Designing a nanobody against the nitrite reductase small subunit

The target is the small subunit of NADH-dependent nitrite reductase from Mycobacteriaceae, or possibly one domain of it. The site is made mostly of strands and their adjoining loops, with a contribution from a helix.

Target sequence: MTLLNDVKTWTTACRYDFLIPNRGVGVLLPDGAQAALFRLDDGTVHAVGNIDPFSGAAVMSRGIVGDRGGRATVQSPIKKQAFALDDGTCLDDPDHSLPVYETRITPDGEVQLAS

Starting binder, a 126-residue nanobody: QVQLVESGGGLVQAGGSLRLSCAVSGRTSEVFSVGWFRQAPGKEREFVATIIWIDDSTLYADSVKGRFTISRDTAKNMVFLQMNSLKIEDTALYYCAVARYFTTSLYRSPSGYDYWGQGTQVTVSS

Numbering runs sequentially along each chain and follows no antibody scheme. The site takes in target Y16 and parts of the target stretches R39 to H46 and E102 to Q112. Every mutation is made in the binder, on the best design so far, called the incumbent. All structures and binding effects here come from computation, not measurement.

Q: What does R100F, in CDR3, do to binding?

A: It greatly impairs predicted binding. Binder R100 only grazes target T106 and P107, yet with phenylalanine the nanobody cannot be placed reliably. Such light contacts do not explain so large a loss.

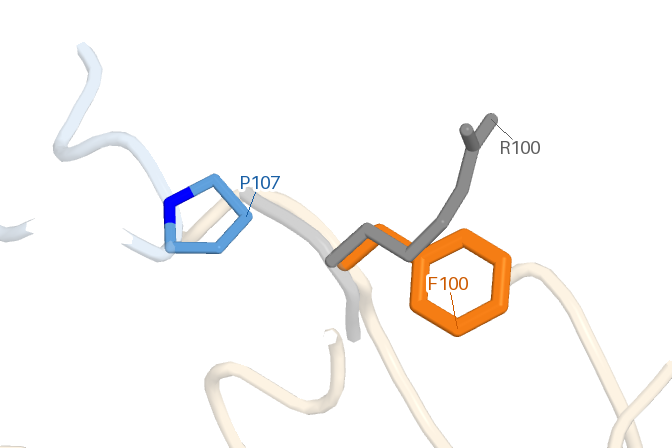
R100F near target P107, with the old side chain in gray, the new one in orange and the target in blue. Here and below, any dashes link polar atoms that lie close in one sampled model; the text counts only contacts that most of the models share.

Q: If T103N is made in CDR3, does binding suffer?

A: Yes, it is predicted to suffer. Binder T103 rests against target E102 and R104, while the asparagine design has no dependable binding position. The longer, more polar amide may fit less well than compact threonine.

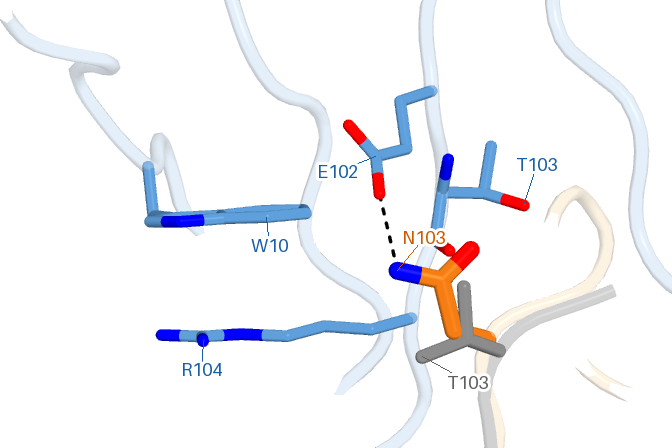
T103N with target W10, E102, T103 and R104.

Q: Does the Y101L design, altered in CDR3, bind less or more avidly than the incumbent?

A: Far less avidly, by prediction. Binder Y101 lies against target R104, T106 and P107, and with leucine no convincing complex emerges. A branched aliphatic side chain probably cannot cover this patch as the broad ring does.

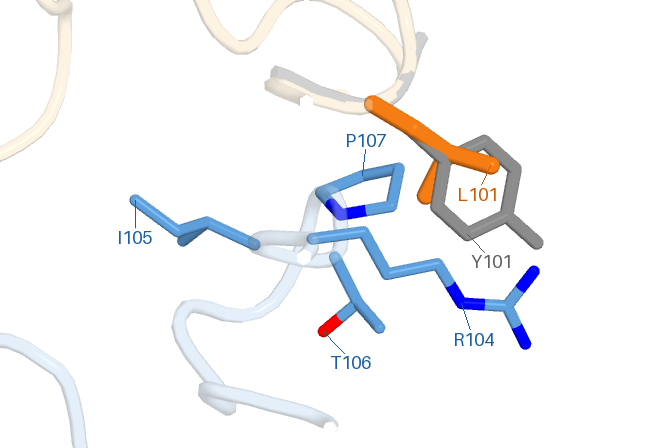
Y101L beside target R104, T106 and P107.

Q: How does D55E, in CDR2, affect binding?

A: It enhances predicted binding, and this design replaces the start as incumbent. Binder D55 forms a salt bridge with target R39 and a hydrogen bond to target Y16. Glutamate keeps the bridge and packs against that tyrosine instead, while binder F32 loses contact with target T106. The extra methylene may let the charges pair more comfortably while adding some packing surface.

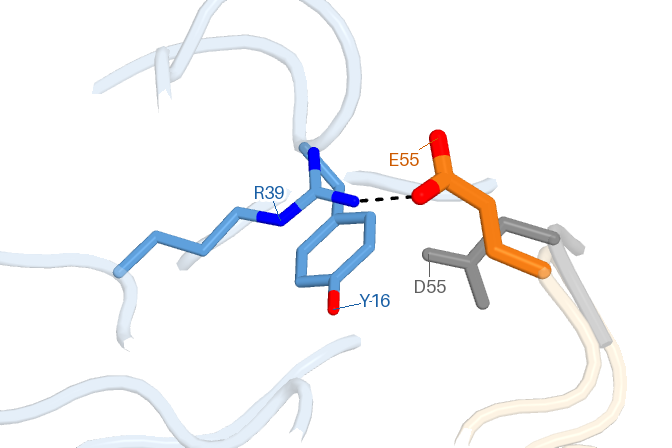
D55E with target Y16 and R39.

Q: Would binding suffer with I52M, in CDR2?

A: No, it is expected to improve, and the mutation joins D55E in the incumbent. Binder I52 touches target G43, whereas methionine reaches both target G43 and T44. Its flexible, unbranched chain plausibly follows this surface more closely.

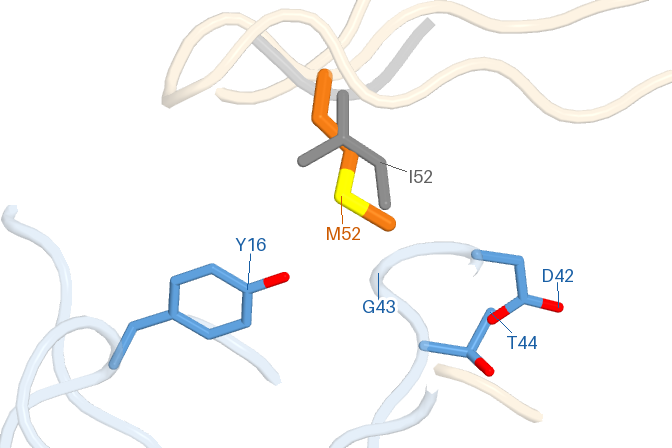
I52M among target Y16, D42, G43 and T44.

Q: With L59Y in CDR2, does the nanobody bind less or more avidly?

A: Less avidly, as modelled. Like leucine, tyrosine sits against target D42 and T44, and it adds a hydrogen bond to the backbone of target D42. Binder F32 and E55 also gain contacts, but binder M52 comes away from target G43 and T44. The ring may disturb neighbouring packing by more than the new bonds repay.

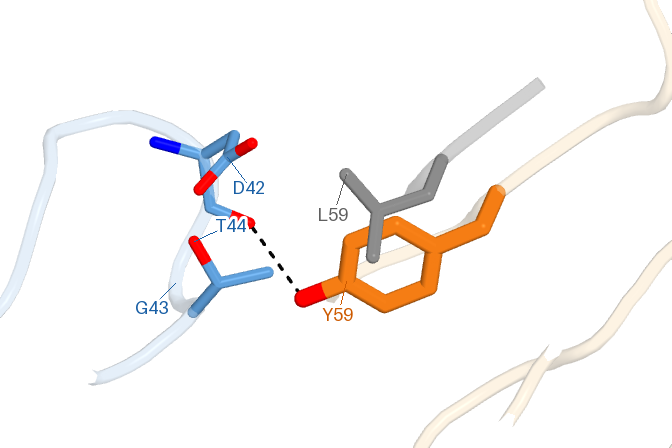
L59Y next to target D42, G43 and T44.

Q: What does T104V, in CDR3, do to binding?

A: It impairs computed binding. Binder T104 hydrogen-bonds to target T103 and to the backbone of target V45. Valine has a similar shape but no hydroxyl, so it keeps only a backbone-to-backbone bond with target T103 and leans on target T44. Binder T103 also loses target R104. The hydroxyl appears to be worth more here than added nonpolar contact.

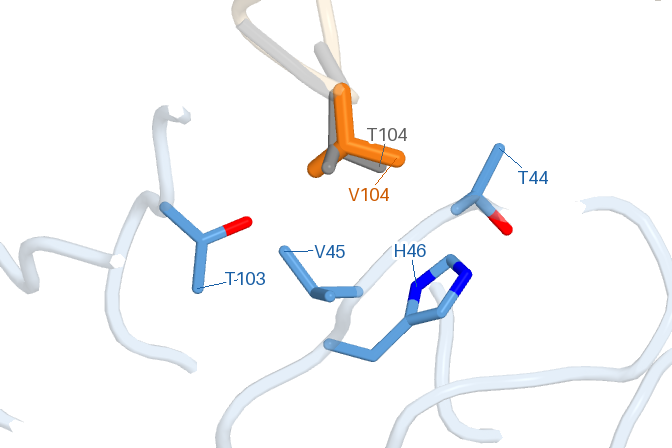
T104V with target T44, V45, H46 and T103.

Q: If Y101E is introduced, does binding suffer?

A: Yes, predicted binding suffers badly. Glutamate forms a salt bridge with target R104 and still lies against it, but gives up the tyrosine's contacts with target T106 and P107. Binder T103 slips off target R104 too. A complementary charge seems a poor substitute for the ring's coverage.

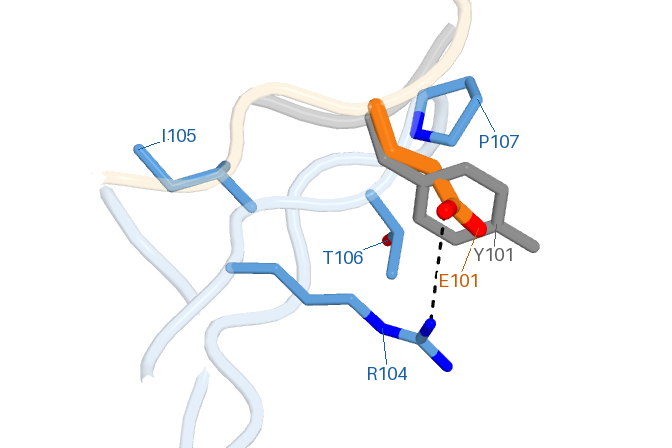
Y101E alongside target R104, T106 and P107.

Q: Does the T103S design bind less or more avidly than the incumbent?

A: Less avidly, according to the prediction. Threonine packs against target E102 and R104, while serine merely brushes target E102 and T103. Among other shifts, neighbouring binder T104 loses its hydrogen bonds to target T103. Since asparagine also fares worse, threonine's branched shape may help hold this part of the loop in place.

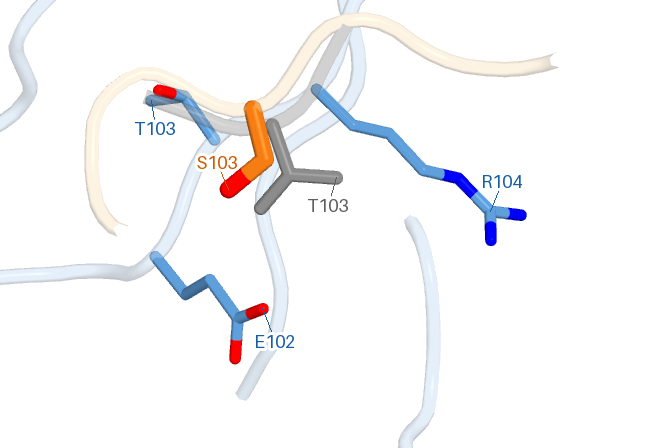
T103S near target E102, T103 and R104.

Q: What effect does F32A, in CDR1, have on binding?

A: It enhances modelled binding, making D55E/I52M/F32A the incumbent. Phenylalanine contacts target I105, whereas alanine meets target P107. Binder M52 trades target T44 for target Y16, binder Y101 loses target P107, and binder T103 loses target R104. These contacts do not clearly account for the gain, though removing bulk may let the loops settle better.

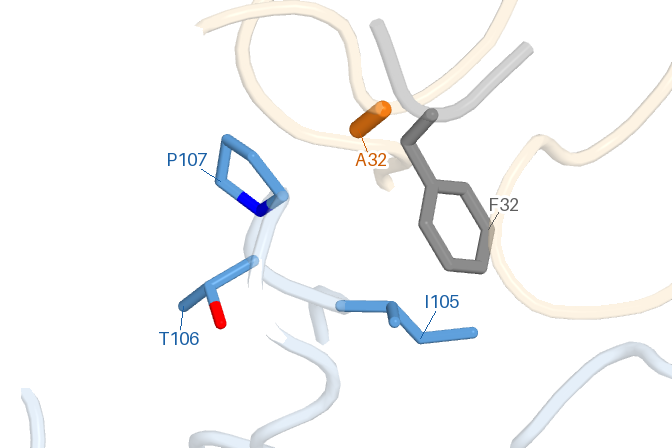
F32A with target I105, T106 and P107.

Q: Would F102W, in CDR3, make binding suffer?

A: Yes, the predicted loss is large. Binder F102 packs against target T44 and I105 and forms a backbone-to-backbone hydrogen bond with the latter. Tryptophan keeps both interactions with target I105 but loses target T44. Binder L59 also leaves target T44, and binder T104 loses its hydrogen bonds to target T103, suggesting that the larger ring displaces its neighbours.

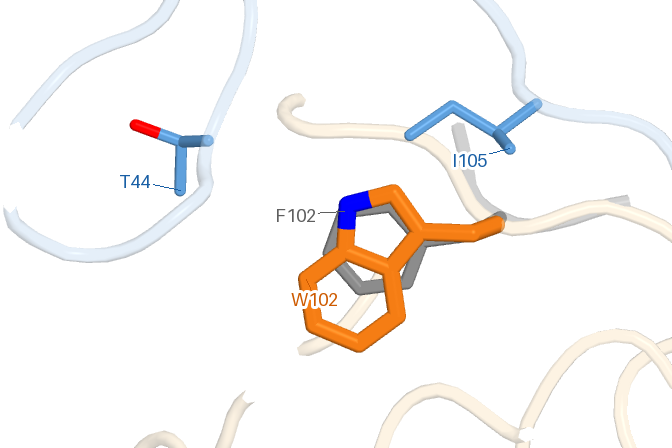
F102W beside target T44 and I105.

Q: Does the F102Y design hold the target less or more avidly?

A: Less avidly, as computed. Tyrosine preserves the packing and backbone bond at target I105 but loses phenylalanine's contact with target T44. The only chemical difference is a hydroxyl, so this spot may lack the room or a polar partner for it.

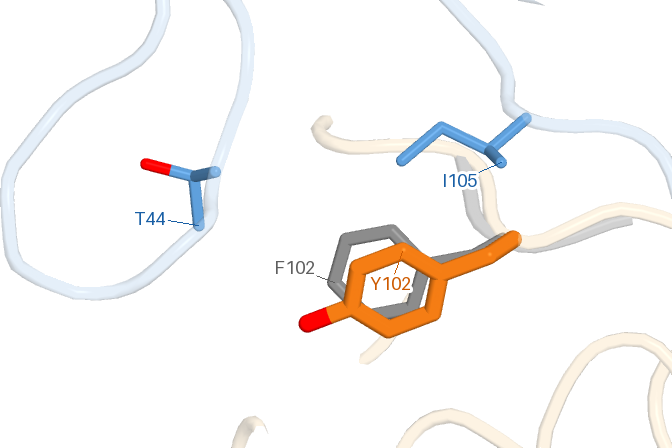
F102Y with target T44 and I105.

Q: What does A32H do to binding?

A: It impairs predicted binding. Histidine keeps alanine's contact with target P107 and adds target I105, and binder Y101 regains target P107. However, binder M52 and I54 both lose target Y16, and the isoleucine also loses target G109. As with phenylalanine, a ring here may keep CDR2 from seating at its best.

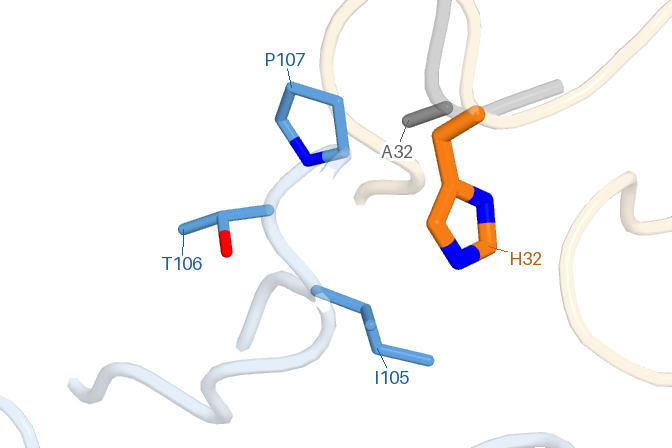
A32H near target I105, T106 and P107.

Q: If I54V is made in CDR2, does binding suffer?

A: No, it is expected to hold about steady, and the incumbent keeps isoleucine. Binder I54 touches target Y16 and G109, while valine touches target Y16 and I105. Either branched, nonpolar side chain seems sufficient against the tyrosine.

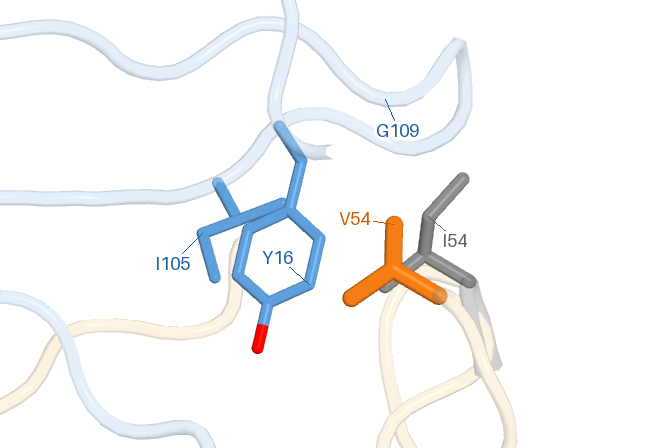
I54V among target Y16, I105 and G109.

Q: With F102E, does the design bind less or more avidly than the incumbent?

A: Far less avidly, by prediction. Phenylalanine sits against target T44 and I105, but the glutamate design yields no trustworthy arrangement on the target. Losing the ring and bringing a charge to a largely nonpolar contact are both likely to be costly.

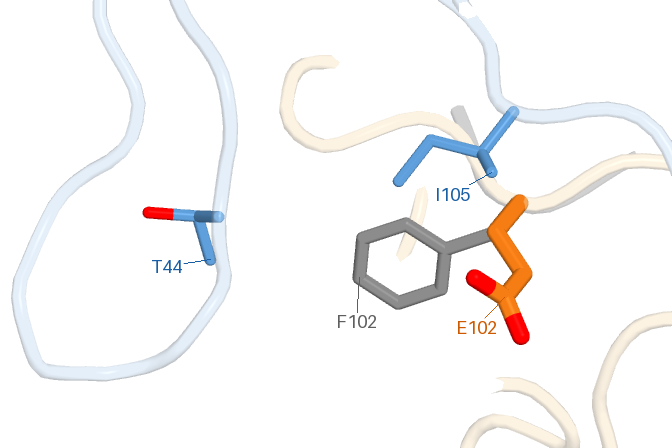
F102E next to target T44 and I105.

Q: How does L59M change binding?

A: It weakens modelled binding. Methionine exchanges leucine's contacts with target D42 and T44 for target G43. New contacts from binder M52 to target I105 and from binder Y107 to target T44 do not make up the difference. Taken with the tyrosine result, this suggests that leucine's particular shape matters.

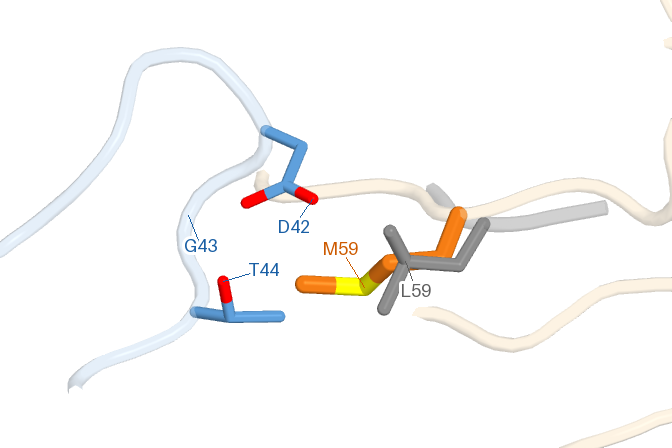
L59M with target D42, G43 and T44.

Q: Would binding suffer with Y101R?

A: Yes, it is predicted to suffer severely. Tyrosine rests on target R104 and T106, whereas arginine makes no lasting contact and the nanobody sits differently. Repulsion from target R104 may contribute, but the leucine and glutamate results point to loss of the tyrosine ring as the shared problem.

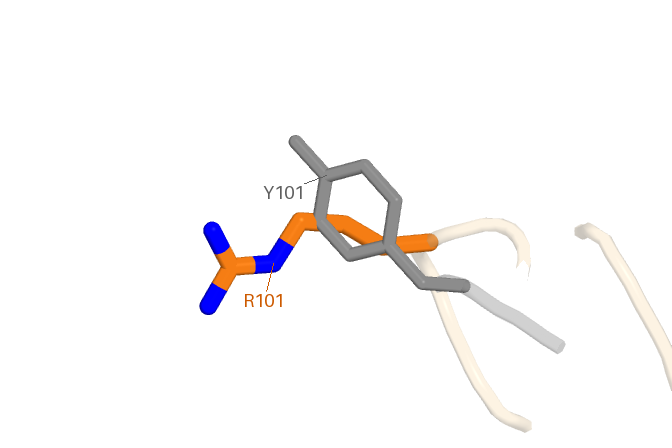
Y101R, with the old binder laid onto the new pose and no target residue close enough to be drawn.

The best design overall is F32A/I52M/D55E. It is predicted to bind far better than the start, and its interface is modelled with confidence.

Final sequence: QVQLVESGGGLVQAGGSLRLSCAVSGRTSEVASVGWFRQAPGKEREFVATIMWIEDSTLYADSVKGRFTISRDTAKNMVFLQMNSLKIEDTALYYCAVARYFTTSLYRSPSGYDYWGQGTQVTVSS

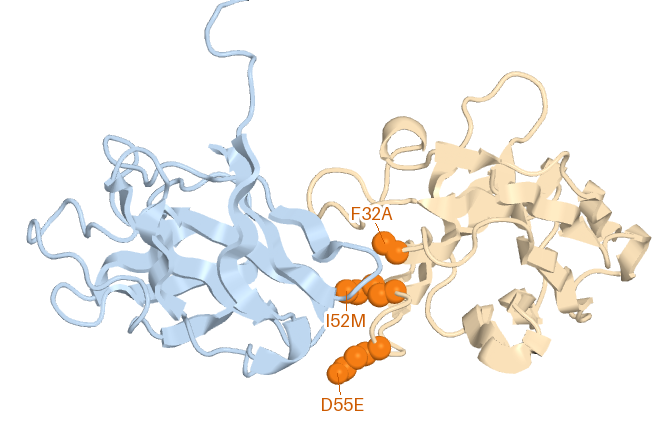
The final complex, with the target in pale blue, the binder in pale orange and the F32A/I52M/D55E side chains as orange spheres.

For this target, the predictions favor a CDR3 anchored by binder Y101 against target R104 and T106, and by binder F102 against target T44 and I105, with a backbone bond to the latter. They also favor threonine at binder positions 103 and 104, the first apparently for its shape and the second for its hydrogen bonds to target V45 and T103.

In CDR2, they favor flexible M52 against target Y16 and G43, isoleucine or valine at 54 against target Y16, E55 paired with target R39, and L59 against target D42 and T44. In CDR1, position 32 does best with a small alanine.

The binder changes to avoid, on these predictions, are rings at 32 or 59, methionine at 59, phenylalanine in place of R100, aliphatic or charged replacements for Y101, larger or more polar replacements for F102, and removal of the T104 hydroxyl.